Mutating a minibinder against a phenazine biosynthesis-like domain-containing protein

The target was a phenazine biosynthesis-like domain-containing protein from Rhabditina.

Target sequence: MTKTYPSFIVDAFTTTSFAGNPAAVCLIPTLLTDLEYQKIAAEFNLSETAFPIPLDPKSNFKSSTKFSLRWFTPKNEVPLCGHATLATSHVLFNEIGNSNEEIQFETKSGILTVKKDGDGNVKMDFPKYELNSVNVSGLVNPLKTVFQEIEGPDFVLEVIKCITPDKNAIDSILLAKKLGVLVINLSPSIKKSDFDAFRLNVNKALEIHDGSLFRGLAISIVPSNPVSQGFIDSKNEPFDYACRYFGPWDGVNEDPATGSAQCAIGPICGKLLAKNKLYGFQAFPNRGAQFRLHLQDDRVILTGSSVTVIRGEIAYN

Starting binder sequence: MKKVYPLRAKFEDGKVFLTQTIENEDGELYVREVELDEEEAERLVKLVDEERYDEARELIEEKLR

Folding the sequences together gives this model.
């Protein structure tokens, strides 16, 4: 007998459809085999498919405070996925109407806690990543004043040239070593159109660096005049900063929305603007993502919007 | 109508500047740039480094008054 279960496609980290980072969410209350989960994820063929299951006794998706949560790419299970966790939270709070203010997810990476925020948004709690400014031969390093300087190996300049060959576009280089992300902070005067035009030479970057120092590369900007430079949202609200994220060392040439990277880039913006509440944009061709950050001690509270694109049911035996 | 864009710290050659883009009522843009003296710069850098942003903002507002 064929059974059907509620299923959703959600664009995470966006206020508009067809932006952000898409995830599927399947509300199947019974444990399936790993092969069954994998086949469903392959059928969706999105970056991830998420499978929450209520854990509270005699509960359902509307009433439970605790869920198990697993995420599958089309090819394998992953131990953690931030945007699919946001997507799952959005479905539970906003599509299903789960009445709790806080939900806990039991995952292979431990307990994840999410909270309702106003206007259908969801808060997630992340670590704030420490940054070092990186001394790279031939480049200025003005942010060494506010980020402890380290010496960059010679190959770092060659990786930087794979995306930003004009050194005059570069304000500073930073490294979030524990996260494994190199950040190229760009001149504050660069226009959105030029920011969007940067392209990473992936093959060259992979030839130069094996991923041991960093596995991700970001470009960022804290624009001096976001409105005239084009760093505004669809409602003409200016962004405090913008970024793009490239992870070829993890097999992702460019990622549409990278929550963990905001927890390194946001602190740069915070120091430059002397603000602990920030509005960030992650650019991506034909998409884009928005993040609201609150820098609190050693944490970043990341608030994100999501948009349900498809509501439906999955049928399986 | 006059618009005041977000103020930004600029670090250059061991100096600290506060820069701000202002749009006047005629829609013309100009940049106000104020160099901090050595004492002001050291105080701002310390506050920013220690993430004491409320105090940093007070110092900035006092300087621009």
């Amino acid at each position: 007998m064929t059974k059907t279960y509620p299923s959703f496609i959600v664009d995470a980290f966006t206020t508009t459809s067809f932006a952000g980072n898409p995830a599927a969410v399947c509300l199947i209350p019974t444990l399936l085999t790993d092969l069954e989960y994998q086949k469903i994820a392959a059928e969706f063929n999105l970056s991830e498919t998420a499978f929450p299951i209520p854990l509270d006794p005699k509960s359902n998706f509307k009433s439970s405070t605790k869920f198990s949560l697993r995420w599958f790419t089309p090819k394998n299970e992953v131990p953690l996925c931030g945007h699919a966790t946001l997507a799952t939270s959005h479905v539970l709070f906003n599509e299903i109407g789960n009445s709790n203010e806080e939900i806990q997810f039991e995952t292979k990476s431990g307990i994840l806690t999410v909270k309702k925020d106003g206007d259908g948004n969801v808060k997630m709690d992340f670590p704030k990543y420490e940054l070092n400014s990186v001394n790279v031969s031939g480049l200025v390093n003005p942010l060494k004043t506010v980020f402890q300087e380290i010496e960059g190996p010679d190959f770092v300049l060659e990786v930087i040239k794979c995306i930003t060959p004009d050194k005059n576009a570069i304000d500073s280089i930073l490294l979030a070593k524990k996260l494994g992300v190199l950040v190229i902070n760009l001149s504050p005067s660069i226009k959105k159109s030029d920011f969007d035009a940067f392209r990473l030479n992936v093959n060259k970057a992979l030839e130069i660096h094996d991923g041991s120092l960093f596995r991700g590369l970001a470009i960022s900007i804290v624009p001096s005049n976001p409105v005239s430079q084009g760093f505004i949202d669809s409602k003409n609200e200016p962004f405090d900063y913008a970024c793009r994220y490239f992870g070829p060392w993890d097999g992702v040439n460019e990622d549409p929305a990278t929550g963990s990277a905001q927890c390194a880039i946001g602190p740069i913006c915070g120091k430059l603007l002397a603000k602990n509440k920030l509005y960030g944009f992650q650019a991506f061709p034909n998409r884009g993502a928005q993040f609201r950050l609150h820098l609190q001690d050693d944490r970043v509270i990341l608030t994100g919007s999501s948009v349900t694109v498809i509501r439906g049911e999955i049928a399986y035996n | 109508m006059k618009k005041v864009y977000p103020l930004r710290a600029k670090f250059e050659d061991g100096k600290v500047f506060l820069t701000q883009t202002i749009e006047n009522e005629d829609g013309e843009l100009y940049v106000r740039e104020v160099e901090l003296d050595e004492e002001e710069a050291e105080r701002l850098v310390k506050l920013v480094d220690e993430e004491r942003y409320d105090e940093a903002r007070e110092l900035i507002e006092e300087k621009l008054r």

Nothing here was measured; every structure and outcome is a prediction.

The first mutant changed binder loop residue Tyr5 to Arg. Taken alone, it was predicted to bind less tightly than its parent, the starting design, which was kept. Tyr5 had rested against the target's Asn225 and Val227, whereas the mutant could not be placed reliably. A flexible, charged chain may have suited that uncharged patch poorly.

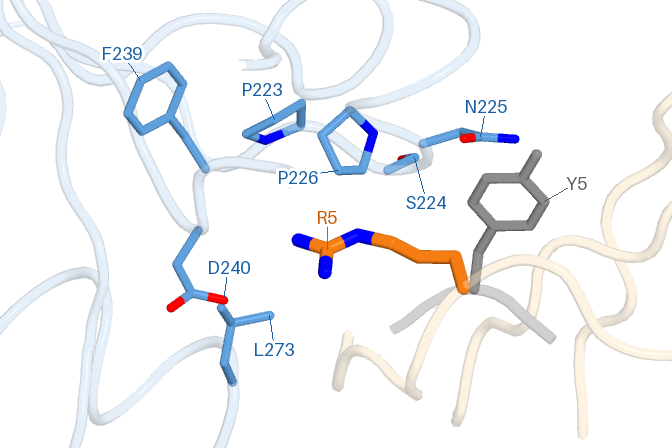
Tyr5 to Arg, with the old side chain in gray, the new one in orange, and target residues including Ser224, Asn225 and Pro226 in blue. Throughout, dashed lines are the polar contacts of just the one model drawn; the description keeps to bonds found in a majority of the models.

For Arg8 to Val, in the binder's first strand, predicted affinity was compromised, and the parent stayed. Arg8 had lain against target Pro188, Val222 and Leu273 and hydrogen-bonded to the Val222 backbone. No dependable complex emerged, but valine presumably lacked the reach, and its side chain cannot donate a hydrogen bond.

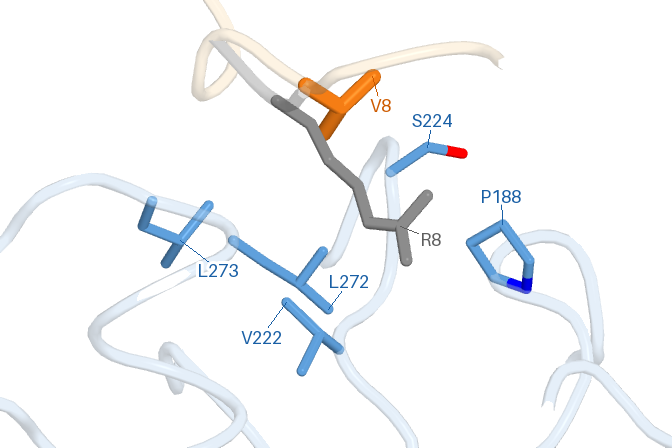
Arg8 to Val, laid onto the parent's pose, near target Pro188, Val222 and Leu273.

A double mutant, Leu7 to Asp in a loop and Val45 to Glu in the first helix, probably bound worse, going by the prediction, and was dropped. Leu7 had only grazed target Leu273, while Val45 had leaned on target Thr145. Acids pay a price for shedding water at an interface, but with two mutations and an uncertain placement, neither could be singled out.

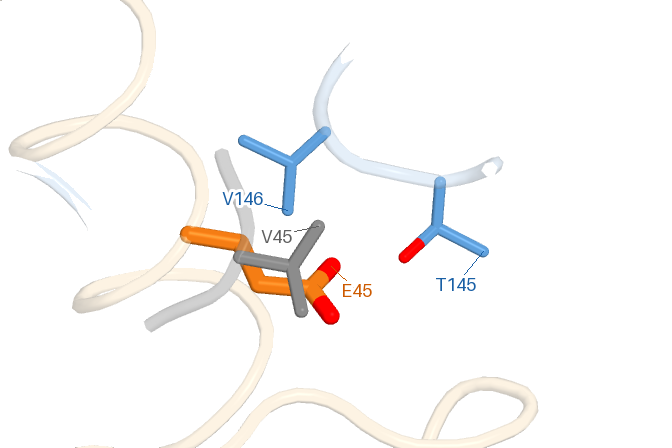
Val45 to Glu beside target Thr145 and Val146.

Once Arg8 was changed to Phe, the binder was predicted to hold the target more loosely, so arginine remained. There was no trustworthy pose to inspect. Since both a small and a large hydrophobic residue fell short, arginine's hydrogen bond to target Val222 seemed a likely part of its value.

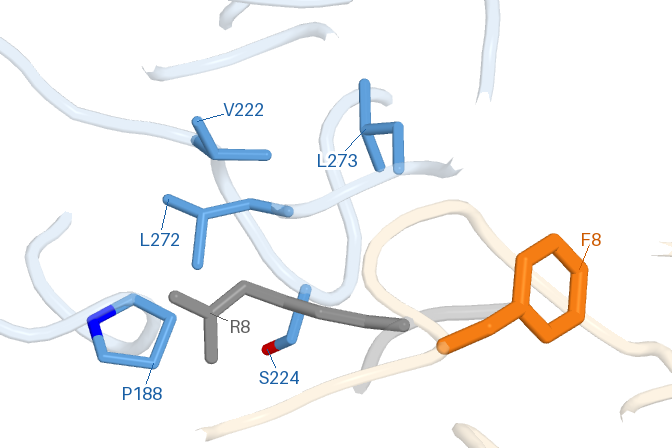
Arg8 to Phe near target Pro188, Val222 and Leu273.

Asp49 to Lys, in the first helix, greatly strengthened predicted binding, and this mutant became the parent. Asp49 had made a backbone hydrogen bond to target Lys271; Lys49 instead lay against target Val146. Elsewhere, binder Glu51 gained a salt bridge to Lys271, and binder Thr21 a hydrogen bond to target Asn225. Lysine's long hydrocarbon stem probably suited the valine better than a short carboxylate did, and removing the acid may have left Lys271 freer to pair with Glu51.

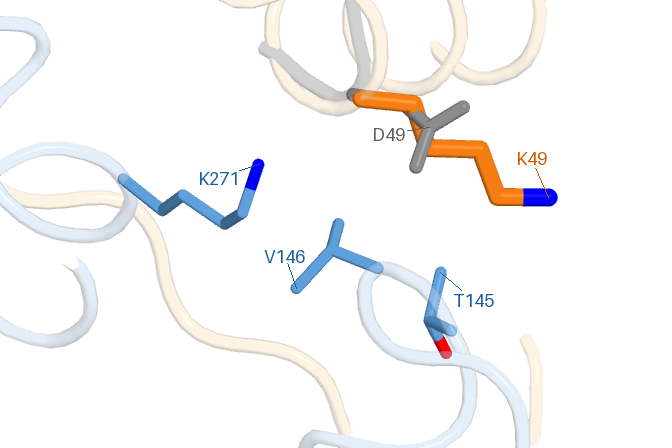
Asp49 to Lys with target Thr145, Val146 and Lys271.

On its own, Val45 to Pro was expected to bind far less tightly than the new parent and was set aside. Valine had touched target Thr145, and the mutant found no convincing placement. Proline lacks the amide hydrogen that a helix needs, so the damage may have extended to binder Val48 and Lys49, a turn away.

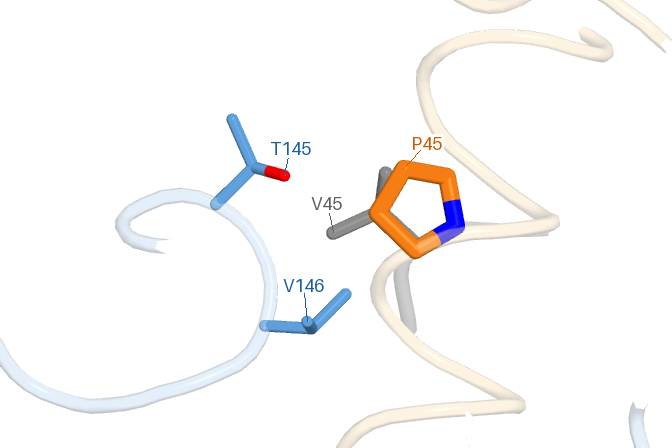
Val45 to Pro beside target Thr145 and Val146.

For Thr21 to Glu in the second strand, paired with Tyr53 to Asn in the second helix, predicted affinity was severely compromised, and neither was kept. Thr21 had hydrogen-bonded to target Asn225. Tyr53 had covered target Gly270, Lys271, Ala274, Lys275 and Asn276 and hydrogen-bonded to the Lys271 backbone. Losing that broad ring was a plausible cause, although the complex was too uncertain to read and the glutamate could have contributed.

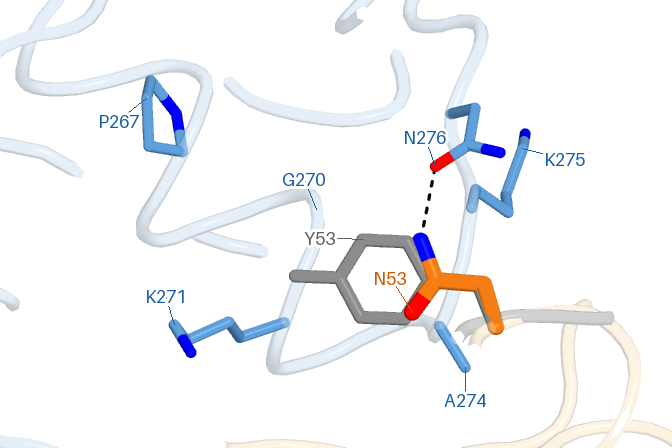
Tyr53 to Asn among target Gly270, Lys271, Ala274, Lys275 and Asn276.

The Phe11 to Leu mutant, in the first strand, probably bound much worse, as modelled, and was discarded. Phe11 had nestled among target Pro142, Leu143, Thr145, Val146 and Leu272. Leucine gave no reliable pose, suggesting that this largely nonpolar patch needed the size or flat face of a ring as well as hydrophobicity.

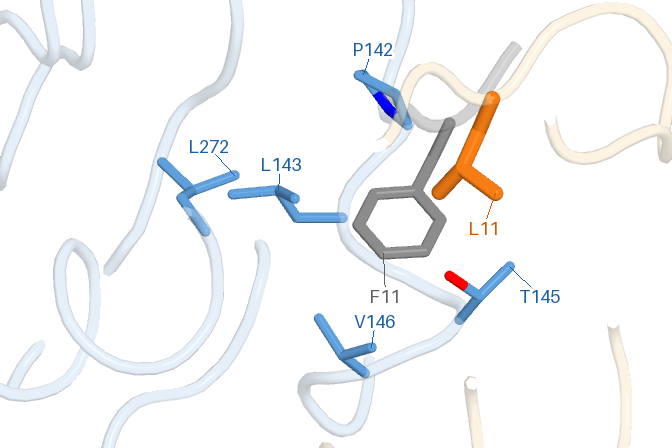
Phe11 to Leu among target Pro142, Leu143, Thr145, Val146 and Leu272.

With Tyr5 to Asn and Phe11 to Tyr both in place, the binder was predicted to bind more tightly, and it became the parent. Asn5 gave up target Val227 but hydrogen-bonded to target Asn225, while binder Thr21 lost its own bond to that residue. Tyr11 kept a ring against target Leu143, Thr145 and Val146. Binder Lys3 and Pro6 also settled onto target Val227 and Pro226, respectively. The gain could have come from the loop contacts, the new ring or both.

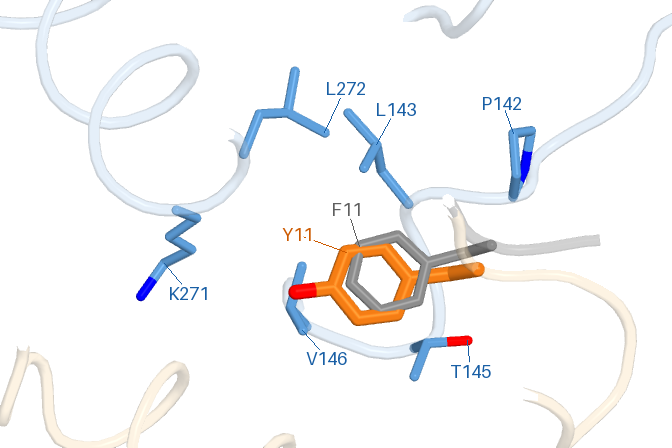
Phe11 to Tyr with target residues including Leu143, Thr145 and Val146.

Val48 to Leu in the first helix, together with Arg57 to Leu in the second, sharply weakened computed binding, so the parent stood. Val48 had fitted against target Val146 and Lys271, with a backbone hydrogen bond to the latter, while Arg57 had only brushed target Ala274 and Lys275. A larger residue at 48 may have crowded the interface, but no credible pose was available to check, and the mutations were not tried separately.

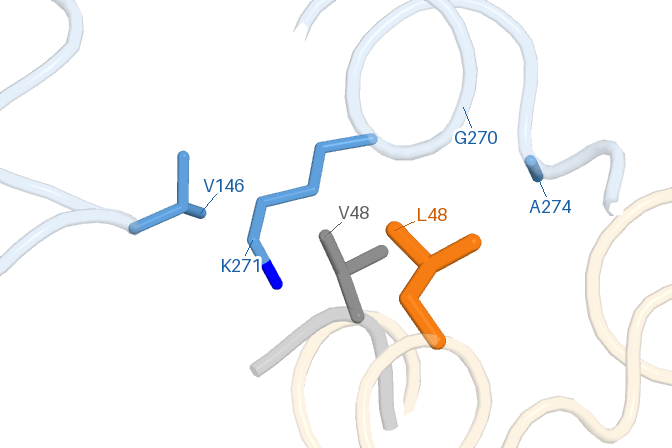
Val48 to Leu, laid onto the parent's pose, near target Val146 and Lys271.

Taken alone, Glu23 to Lys in the second strand was predicted to bind less tightly and was not carried forward. Glu23 had only skimmed target Ser228, and Lys23 made no lasting contact. However, binder Lys3 came off target Val227, and binder Asn5 lost both its hydrogen bond and its contact with target Asn225. The charge reversal may therefore have acted indirectly, by unsettling the binder's N-terminal segment.

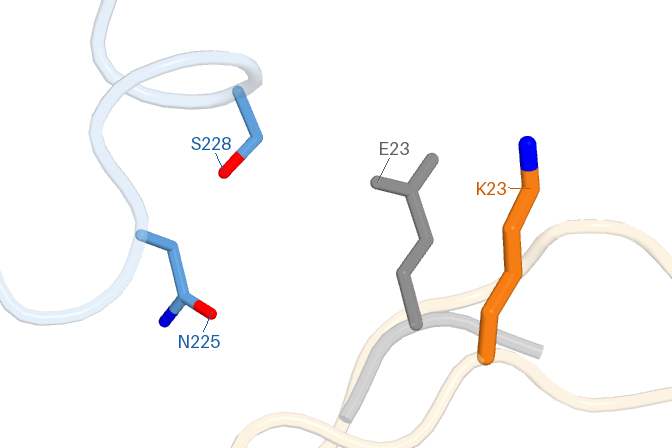
Glu23 to Lys near target Asn225 and Ser228.

For Ala9 to Ile, in the first strand, predicted affinity was improved, making this the parent. Both residues formed the same backbone-to-backbone hydrogen bond with target Leu272, and binder Thr21 eased away from target Asn225, so the contacts did not explain the gain. Isoleucine's preference for strands may have steadied the bonded backbone.

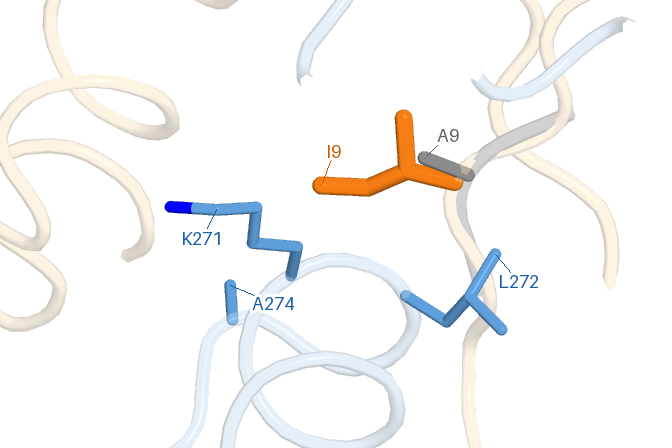
Ala9 to Ile beside target Lys271, Leu272 and Ala274.

The Thr21 to Lys mutant probably bound about as well as the parent, by prediction, and threonine was retained. Thr21 had by then been only marginally in contact with target Ser224 and Asn225. Lys21 reached Ser224, as did binder Pro6, but extra contact with this small polar loop residue apparently added little.

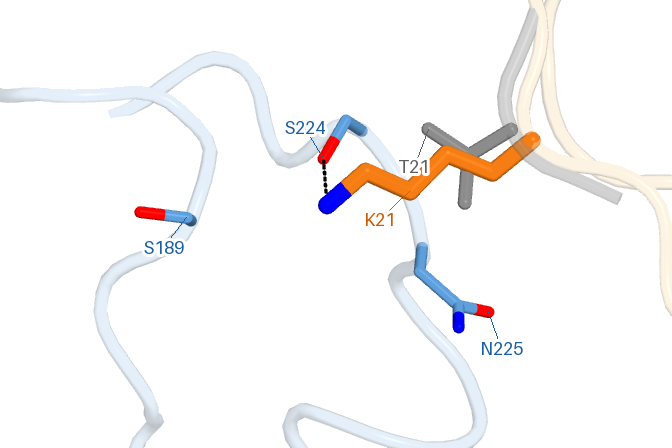
Thr21 to Lys near target Ser189, Ser224 and Asn225.

Once Tyr53 was changed to Phe, the binder was expected to bind much as before, and the parent was left alone. Phenylalanine covered the same target residues but lost the hydrogen bond to the backbone of target Lys271. This suggested that the ring did most of the work and the hydroxyl was dispensable.

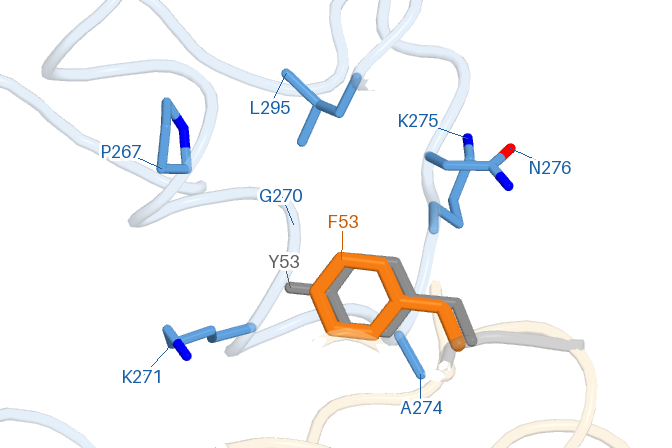
Tyr53 to Phe among target Gly270, Lys271, Ala274, Lys275 and Asn276.

Tyr11 to Gln greatly weakened predicted binding and was rejected. In this parent, Tyr11 had touched target Pro142, Leu143, Thr145, Val146 and Leu272. Glutamine offered only a hydrogen bond to Thr145, while binder Val45 lost contact with that residue and binder Arg8 with target Ser224. A polar bond seemed a poor trade for covering a hydrophobic patch.

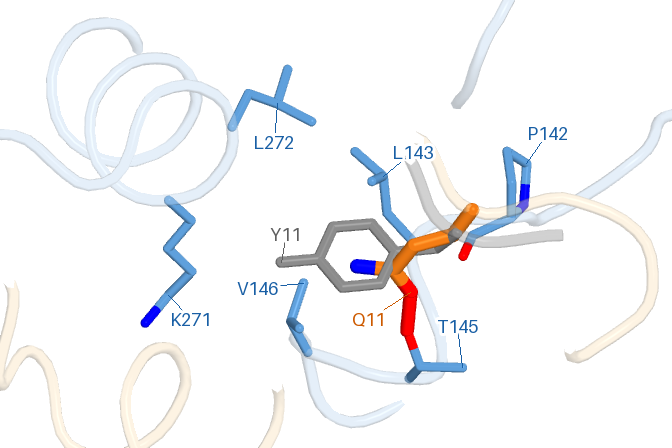
Tyr11 to Gln among target Pro142, Leu143, Thr145, Val146 and Leu272.

By itself, Tyr11 to Arg was modelled as binding far less tightly, so tyrosine stayed. Arginine held none of the ring's contacts and found no steady replacement, probably because its charged tip favored water over the nonpolar surface.

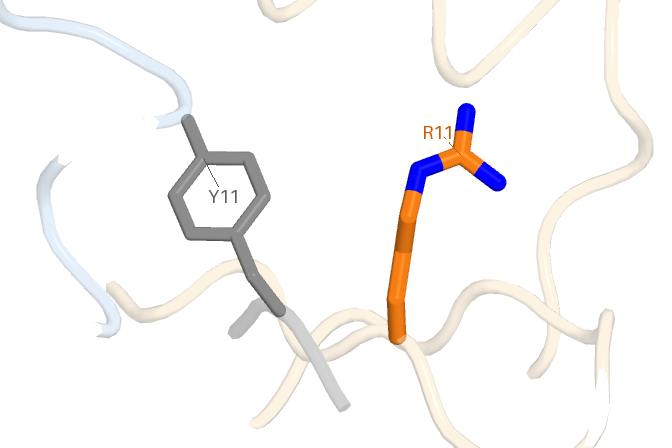
Tyr11 to Arg, with the parent laid onto the mutant's pose and no target residue close enough to draw.

For Val48 to Glu, predicted affinity was badly compromised, and the parent was kept. Glu48 still touched target Lys271 and kept the backbone hydrogen bond to it, but lost target Val146. Binder Tyr53 also lost its bond to the Lys271 backbone, although binder Thr21 regained contact and a hydrogen bond with target Asn225. Nonpolar contact with Val146 apparently mattered more than placing an acid near the lysine.

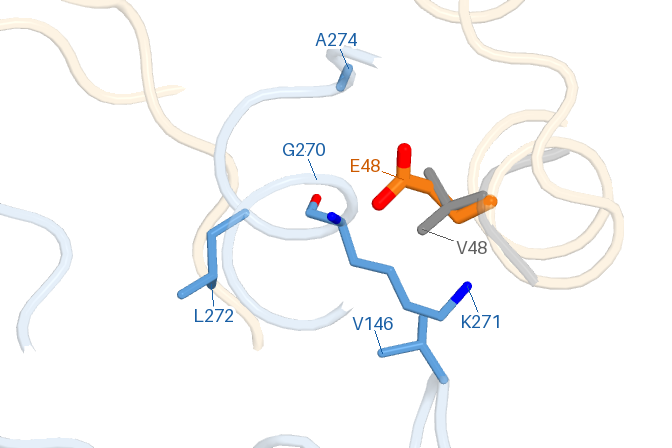
Val48 to Glu near target Val146, Lys271 and Leu272.

The best design overall carried Tyr5 to Asn, Ala9 to Ile, Phe11 to Tyr and Asp49 to Lys, and was predicted to bind far better than the start, with a confidently modelled interface.

Final binder sequence: MKKVNPLRIKYEDGKVFLTQTIENEDGELYVREVELDEEEAERLVKLVKEERYDEARELIEEKLR

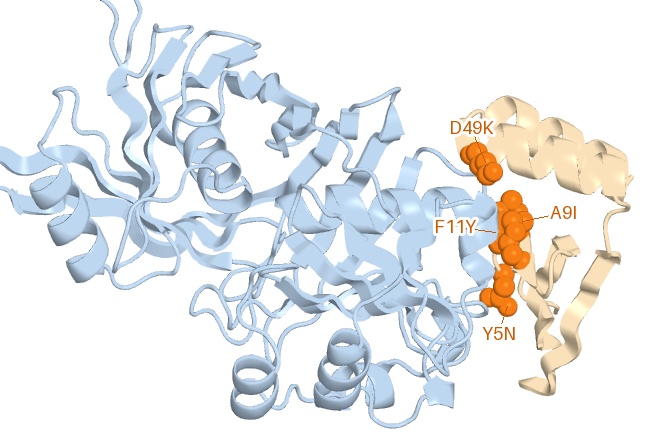
The whole final complex, with the target in pale blue, the binder in pale orange and side chains that differ from the start as orange spheres.

Against this target, the predictions favored an aromatic ring at binder position 11, over the patch around target Leu143 and Val146, and another at 53, Tyr or Phe, along the stretch from target Gly270 to Asn276. In the binder's first helix they favored compact valines at 45 and 48 and lysine at 49, facing target Thr145 and Val146, with nearby binder Glu51 pairing with target Lys128 and Lys271. The first strand did best with Arg8 and Ile9, bonded to the backbones of target Val222 and Leu272, respectively. Binder Asn5 and Glu23 supplied hydrogen bonds to target Asn225 in the final model, while position 21 accepted Thr or Lys. The predictions argued against losing the ring at 11, hydrophobic replacements at 8, proline at 45, an acid at 48, and positive charge at 5 or 23.